# Shaping a nanobody against a Clostridium DUF1617 protein

The starting design is a 122-residue nanobody (VHH) that rests all three CDR loops against a DUF1617 family protein from Clostridium, covering helices and a neighbouring loop.

Target sequence: MKITNRELQSKVQVLGMLSNKQLPVKVSYAIAKNINSINKELKIFETEKMKIIKEYAIKDEHGEPKIKDNKFVFIEGKEEECDKKYNELLDIEVDLDVRGINIDELLNSNVNFTPGELMELDFMILE

Starting nanobody: DVQLVESGGGLVQPGGSLRLSCAASGFINVLLEMGWFRQAPGKEREFIGAIDILIGYKFYAVSVKGRFTISRDNSKNTLYLQMNSLRPEDTAVYYCAAGLRFSVPDSGWDYWGQGTLVTVSS

This is the structural model for those sequences.
Amino acid sequence: MKITNRELQSKVQVLGMLSNKQLPVKVSYAIAKNINSINKELKIFETEKMKIIKEYAIKDEHGEPKIKDNKFVFIEGKEEECDKKYNELLDIEVDLDVRGINIDELLNSNVNFTPGELMELDFMILE
Amino acid sequence: DVQLVESGGGLVQPGGSLRLSCAASGFINVLLEMGWFRQAPGKEREFIGAIDILIGYKFYAVSVKGRFTISRDNSKNTLYLQMNSLRPEDTAVYYCAAGLRFSVPDSGWDYWGQGTLVTVSS
């Protein structure tokens, strides 16, 4: 399926929250496979994100991006350009290989989901 | 489920060194970041530093940079905090934390340990 890097971050968060639930073996296996696929793509995203930060951040005495008050310090006047590149990276679509589950396997699990959790899980539900 | 257990706290003299450990167990594949926080009596919890699990990039608070080092053993699912040149103001309960999202140091943290006490005193 096609999915943006922005969407990947929210989906791995929801799948991680499900790790606190007792799930059927088939559902748990599919979640684990999808987490691995998502993390593979997120590794690429984080690598490219750090390249952008290193391009626009002021460097400390060790040549690393400077952090003050728990935030990167950017070259004066470059923050908007950095934000533009970062949002372009977030909006890149990737092809994610998704392991699907039958919705009945999920509904029969005695697990309660919020509407937000169900929306985030839709990407891996088969009819 | 993710569980974090800290160890290695204790009493140390000023100028000394101490190494803290945080063992992570459970569904650790969902973790994207691990880090250290501390809380002295009567103060708010303070960020110390973190590591991005996927790419290994490290972040440090200004107050500890150059004195504290974060590392992670890929094979043991264990986060370390090496603390050197300790000062009385480093006295605090030290907490391990882990998150489900990549953070720029100020994002939310989803899992917390119970803490380990570090006392720096003569």

Numbering is sequential along each chain, and residues belong to the binder unless marked as the target's. CDR1 lies against target G16, S19, I35 and N39. CDR2 follows the target helix from N39 to K54 and reaches the loop beyond, which the framework also touches. CDR3 meets target Q13, G16, L42, E46 and F72.

Every structure and outcome here comes from computational prediction rather than measurement. Each step makes replacements in the baseline, the best design so far, and is compared with it.

## Step 1: I55P/V104Y

I55 in CDR2 lies against target E46 and M50, and V104 in CDR3 against target F72. Is I55P/V104Y likely to reinforce the interaction?

No, it is predicted to undermine it, and the baseline stays. No reliable pose emerges. Proline may distort CDR2, or tyrosine may crowd the target loop.

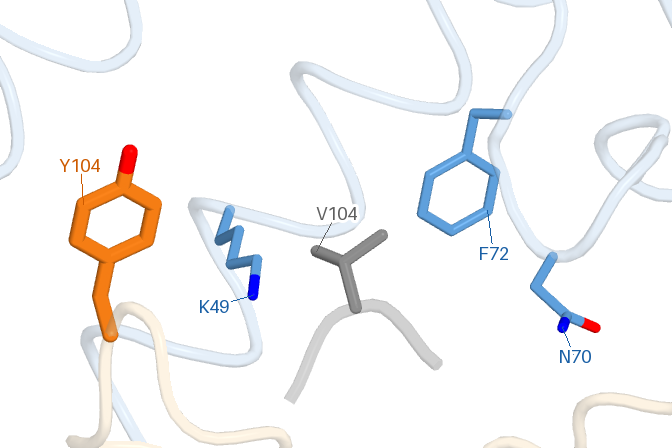
V104Y, laid onto the earlier pose, near target K49, N70 and F72, with the old side chain gray, the new one orange and target residues blue. Only one of the repeated predictions is pictured each time, with dashes for its possible hydrogen bonds; a bond that most other predictions lack is treated as absent in the text.

## Step 2: E33Q/L100F

E33 in CDR1 has no steady partner, while L100 in CDR3 touches target Q13 and G16. How does E33Q/L100F affect recognition of the target?

Predicted recognition improves, and this becomes the baseline. Q33 makes no steady contact, and F100 keeps leucine's partners. Elsewhere, F27 reaches target I35, V62 meets target K66, and R45 gains a backbone hydrogen bond to target N70. A ring may cover the glycine better, or losing a negative charge may help; neither effect is isolated.

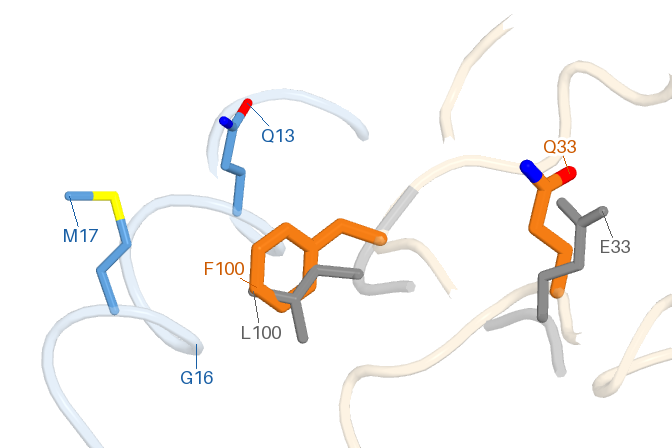
L100F and E33Q with target Q13, G16 and M17.

## Step 3: F27M/I55W

F27 in CDR1 covers target G16, S19 and I35, and I55 touches target E46 and M50. Does F27M/I55W improve predicted binding?

No, it makes it far worse, and the pair is dropped. The binder cannot be placed with confidence. Tryptophan may be too bulky against the helix, though losing the F27 ring could also matter.

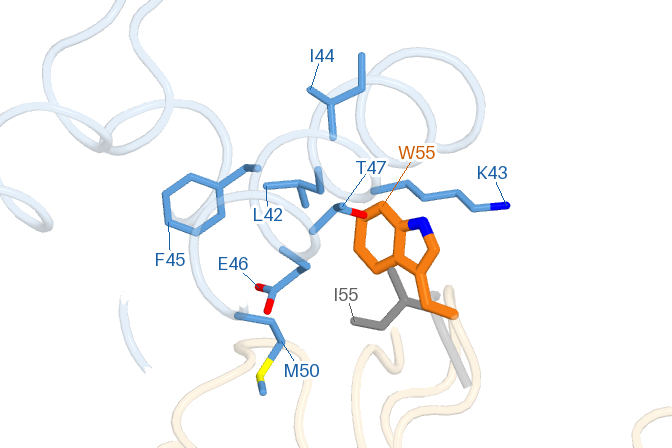
I55W, laid onto the earlier pose, with target L42 through T47 and M50.

## Step 4: I55K/F59L

In CDR2, I55 meets target E46 and M50, while F59 nestles among target M50, I67 and F72. Which way does affinity move with I55K/F59L?

Sharply downward, in the prediction, so the baseline holds. There is no dependable pose. Although lysine could in principle pair with target E46, the two replacements probably remove too much hydrophobic packing around target M50.

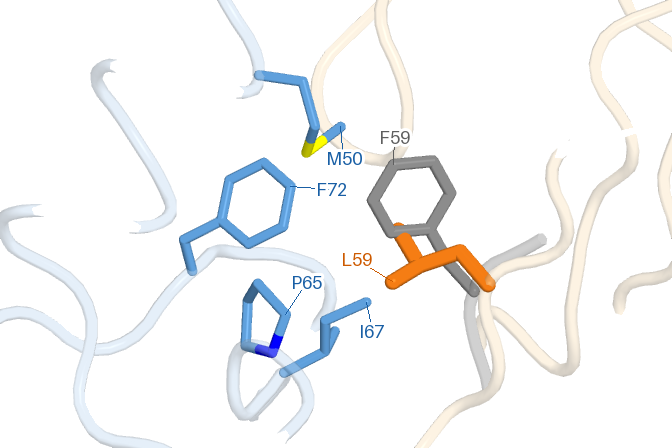
F59L with target M50, P65, I67 and F72.

## Step 5: V30L/V104F

V30 in CDR1 fits against target V12, G16 and I35, while V104 now only grazes target F72. What should V30L/V104F do to binding strength, if anything?

It is expected to weaken it, and is set aside. L30 loses target V12, and F104 still only brushes target F72. F27 loses target I35, and the backbone hydrogen bonds from N29 and R45 disappear. The extra bulk may nudge the binder out of position.

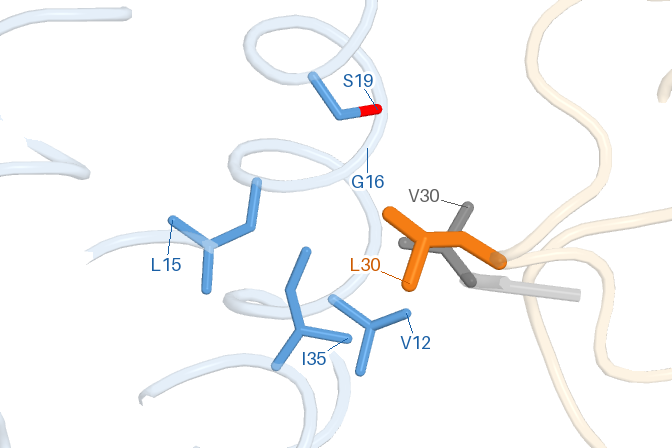
V30L with target V12, L15, G16, S19 and I35.

## Step 6: Y57E

Y57 in CDR2 rests on target M50 and K54 and hydrogen-bonds to target E64. Is Y57E likely to reinforce the interaction?

No, the modelled interaction is undermined, and tyrosine stays. E57 keeps target M50 and forms a salt bridge with target K54, but sits near the like charge of target E64. F102 gains target M50, while R45 loses its bond to target N70. Repulsion and the missing ring plausibly outweigh the salt bridge.

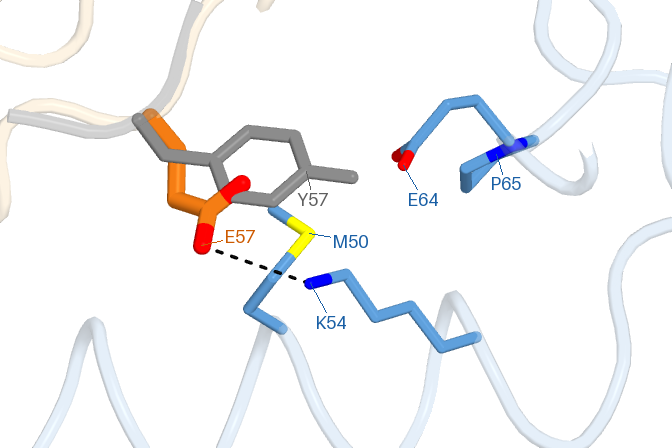
Y57E with target M50, K54, E64 and P65.

## Step 7: F27V/Y57N

F27 covers target G16, S19 and I35, and Y57 engages target M50, K54 and E64. What happens to recognition with F27V/Y57N?

Predicted recognition suffers, so both rings remain. V27 touches target G16 and N20, while N57 merely skims target M50. R101 gains packing against target Q9, but the two shorter side chains probably leave too much surface uncovered.

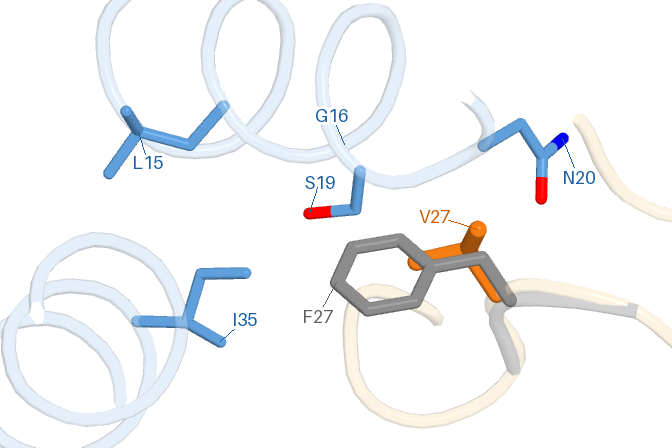
F27V with target L15, G16, S19, N20 and I35.

## Step 8: F100Q

F100 lies over target Q13 and G16. Does F100Q improve binding?

No, computed binding is worse, and phenylalanine stays. Q100 keeps target Q13 but loses target G16. Glycine leaves an exposed patch of helix backbone, which a flat ring probably covers better than a flexible amide.

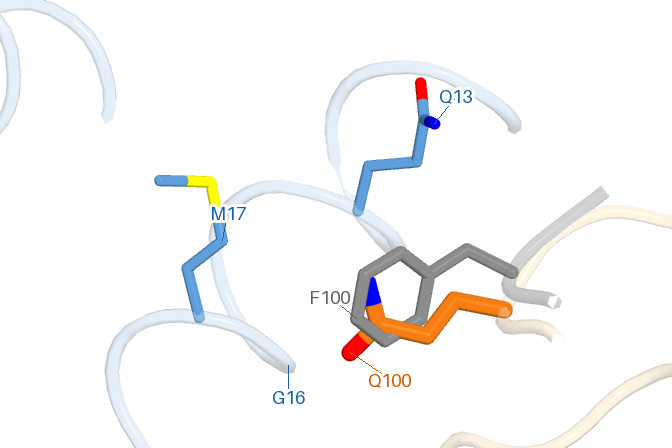
F100Q with target Q13, G16 and M17.

## Step 9: L54M/F59Y

L54 in CDR2 sits among target N39, L42 and K43, and F59 among target M50, I67 and F72. In which direction does L54M/F59Y move affinity?

Predicted affinity falls steeply, and the pair is discarded. No trustworthy pose is available to explain it. Methionine may fit the helix less snugly, or tyrosine may push a hydroxyl into a nonpolar patch.

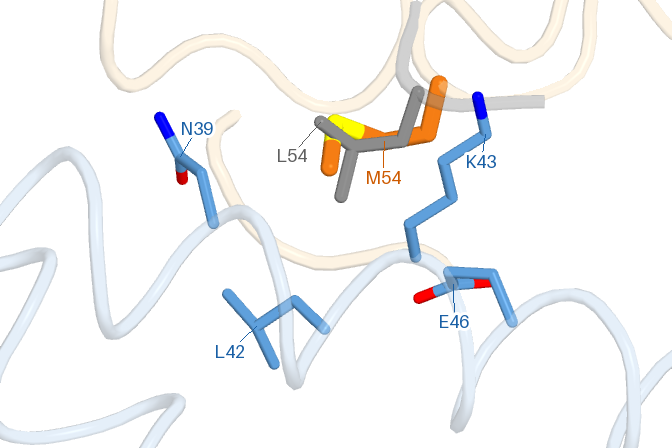
L54M with target N39, L42, K43 and E46.

## Step 10: F100L/P105R

F100 touches target Q13 and G16, while P105 in CDR3 presses on target I67, N70, K71 and F72. What would you expect F100L/P105R to do to binding strength?

Probably nothing, by the prediction, so the baseline stands. L100 keeps only target Q13. R105 instead meets target F74 and forms a salt bridge with target D83, while F37 gains target N70 and V104 gains target K49 and Y86. This suggests a rearranged interface whose gains and losses cancel.

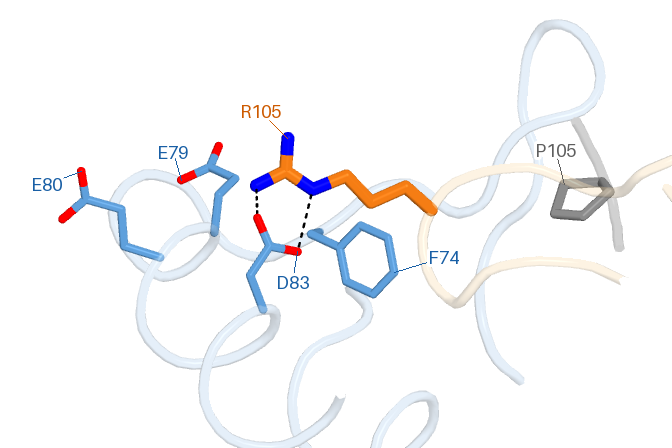
P105R, with the old binder laid onto the new pose, near target F74, E79, E80 and D83.

## Step 11: V30T/R101T

V30 contacts target V12, G16 and I35, while R101 in CDR3 just brushes target Q9. Is V30T/R101T likely to reinforce the interaction?

No, the predicted interaction is left as is, and so is the baseline. Both threonines keep the old partners, though N29 loses its bond to target N39, L54 loses target K43 and V62 loses target K66. Threonine's valine-like shape probably explains its fit at position 30.

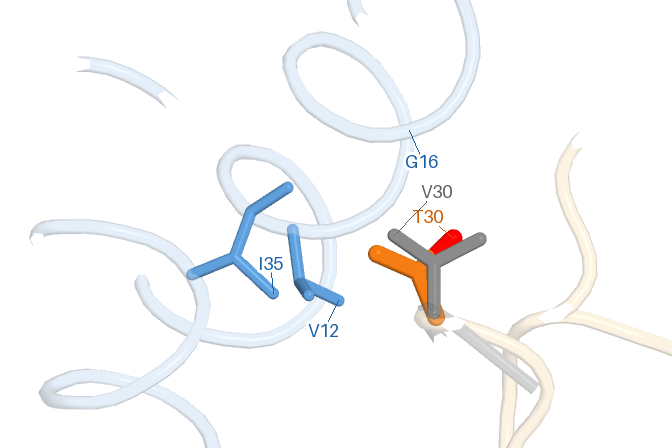
V30T with target V12, G16 and I35.

## Step 12: P105A

P105 sits against the target loop at I67, N70, K71 and F72. How does recognition respond to P105A?

It improves in the prediction, and A105 joins the baseline. Alanine only grazes target N70, but V104 now packs there, F102 moves from target E46 to target F72, and D52 settles against target E46. Removing proline's constraint may let CDR3 seat its other residues better.

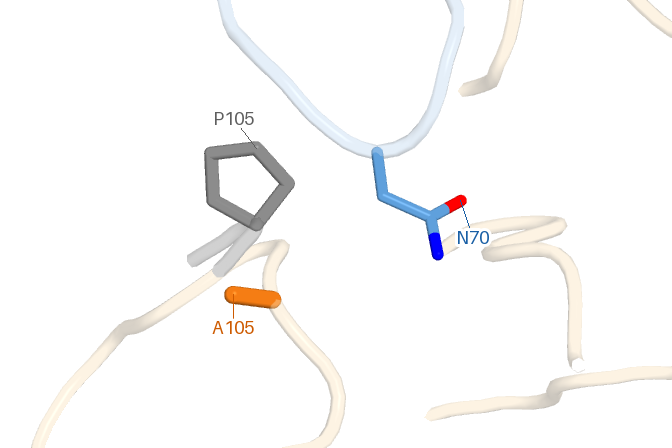
P105A, with the old binder laid onto the new pose, near target N70.

## Step 13: D52N/G56E

In CDR2, D52 lies against the like-charged target E46, and G56 has no steady partner. Does D52N/G56E improve binding?

Yes, predicted binding improves, and both replacements are carried forward. N52 hydrogen-bonds to target E46, which L32 now also touches, while E56 finds no steady contact. Trading repulsion for a hydrogen bond is the likely reason, although a contribution from G56E cannot be excluded.

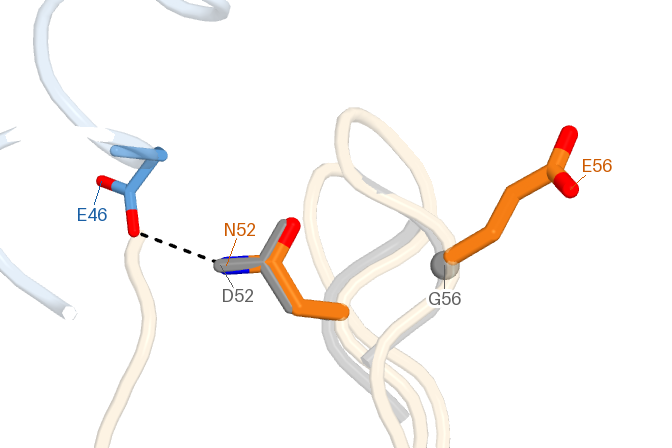
D52N and G56E with target E46.

## Step 14: L32T/W109F

L32 in CDR1 touches target E46, and W109 in CDR3 makes no lasting contact. Where does affinity go with L32T/W109F?

Computed affinity stays put, and the baseline is unchanged. T32 still meets target E46, and F109 has no steady partner. L54 loses target N39 and V104 loses target N70, apparently at little cost.

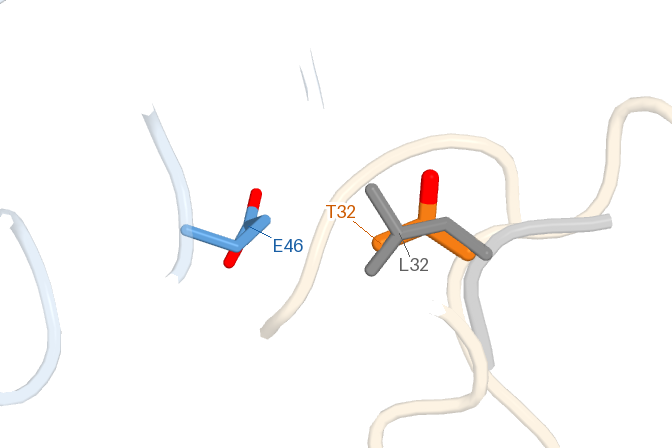
L32T with target E46.

## Step 15: L32T

L32 leans on target E46. What should L32T alone do to binding strength?

Probably nothing: the prediction is about level, and leucine stays. T32 keeps the contact, suggesting that a smaller polar residue suffices. Comparison with the previous step implies that W109F also matters little.

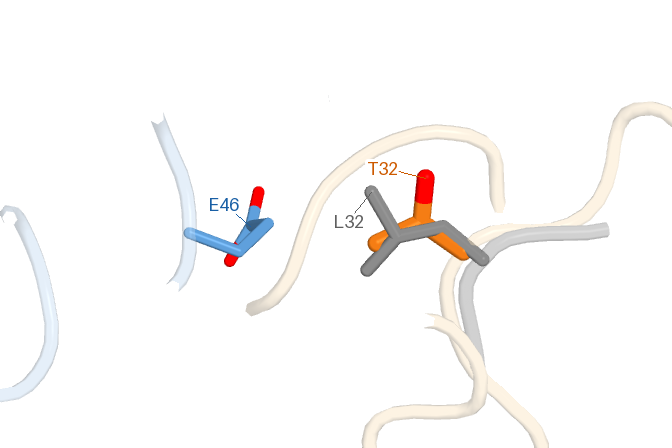
L32T beside target E46.

## Step 16: V30K/D110Y

V30 sits against target V12, G16 and I35, while D110 in CDR3 scarcely reaches target Q13. Is V30K/D110Y likely to reinforce the interaction?

No, it is predicted to undermine it severely, and is rejected. K30 loses target V12 but hydrogen-bonds to target S19, N20 and the G16 backbone, and Y110 meets target M17. F27 trades target G16 for A32, and F100 gains target G16 and M17. D1 loses its bond to target N20, and L32 loses target E46. The new contacts do not explain so large a drop, but partly burying lysine's charge may be costly.

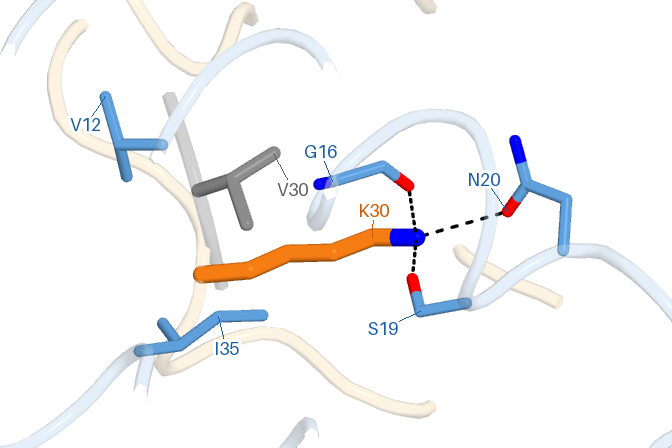
V30K with target V12, G16, S19, N20 and I35.

## Step 17: F27Y/N29V

In CDR1, F27 now covers target G16 and S19, and N29 makes a backbone hydrogen bond to target N39. What is the effect of F27Y/N29V on recognition?

Modelled recognition looks essentially the same, and the baseline remains. Y27 lies on target G16, M17 and N20, V29 only skims target S19 and N39, and D1 loses its bond to target N20. The ring's new packing may offset the lost hydrogen bonds.

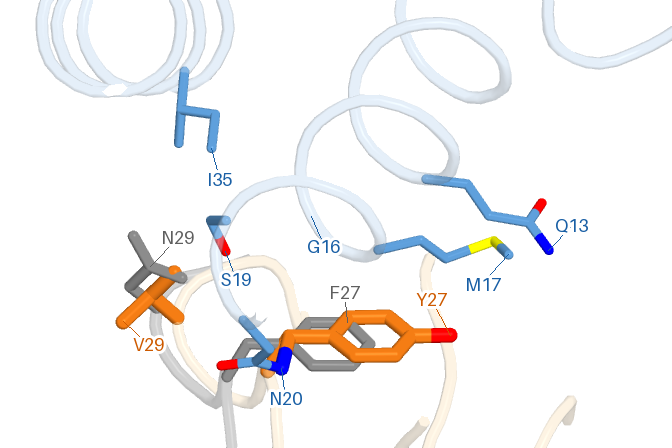
F27Y and N29V with target Q13, G16, M17, S19, N20 and I35.

## Step 18: Y57E

In the current baseline, Y57 still rests on target M50 and K54 and bonds to target E64. Does Y57E improve binding here?

No, it is predicted to be roughly neutral, and is not kept. E57 forms a salt bridge with target K54, this time without sitting close to target E64, which pairs with binder K65. F102 gains target M50, while V104 loses target N70. Better charge pairing may explain why the penalty of step 6 disappears.

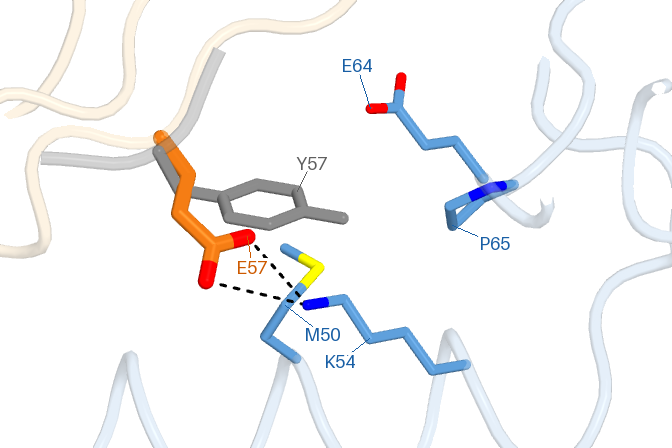
Y57E with target M50, K54, E64 and P65.

## What this target wants from a binder

The best design carries E33Q/D52N/G56E/L100F/P105A. Its predicted binding is far better than the start's, with moderate confidence in the modelled interface.

Final nanobody: DVQLVESGGGLVQPGGSLRLSCAASGFINVLLQMGWFRQAPGKEREFIGAINILIEYKFYAVSVKGRFTISRDNSKNTLYLQMNSLRPEDTAVYYCAAGFRFSVADSGWDYWGQGTLVTVSS

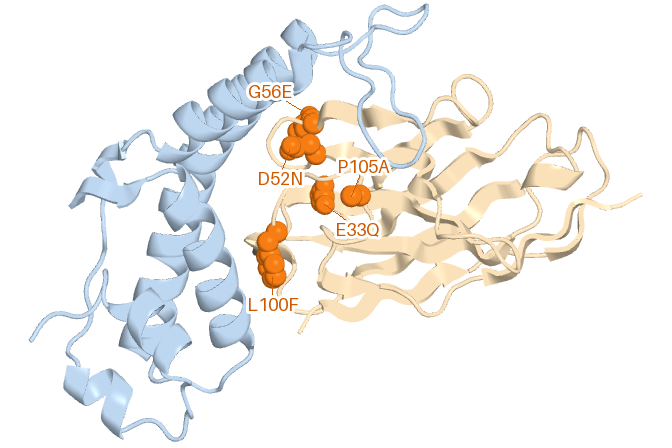
The whole final complex, with the target pale blue, the binder pale orange and side chains that differ from the start as orange spheres.

The predictions favor a hydrophobic CDR2 face: L54 against target N39, L42 and K43, I55 against target E46, T47 and M50, and F59 against target M50, I67 and F72. Every variant altering these fares worse and lacks a reliable pose, although each carries two replacements. Nearby, they favor a neutral hydrogen-bond donor at 52 facing target E46, tested only alongside E56. Tyrosine at 57 serves target M50, K54 and E64 together, whereas glutamate is at best neutral.

Around target G16, the predictions favor a small branched residue at 30 and aromatic rings at 27 and 100. Alanine is preferred over proline at 105, with F102 and V104 taking up contact with the target loop, supported by framework R45, F47, V62 and K65. Positions 29, 32, 101 and 109 appear to tolerate the replacements tried.

The same predictions argue against reshaping the hydrophobic CDR2 face, putting a longer or charged residue at 30, using glutamine at 100, or placing a negative charge beside target E46 or E64.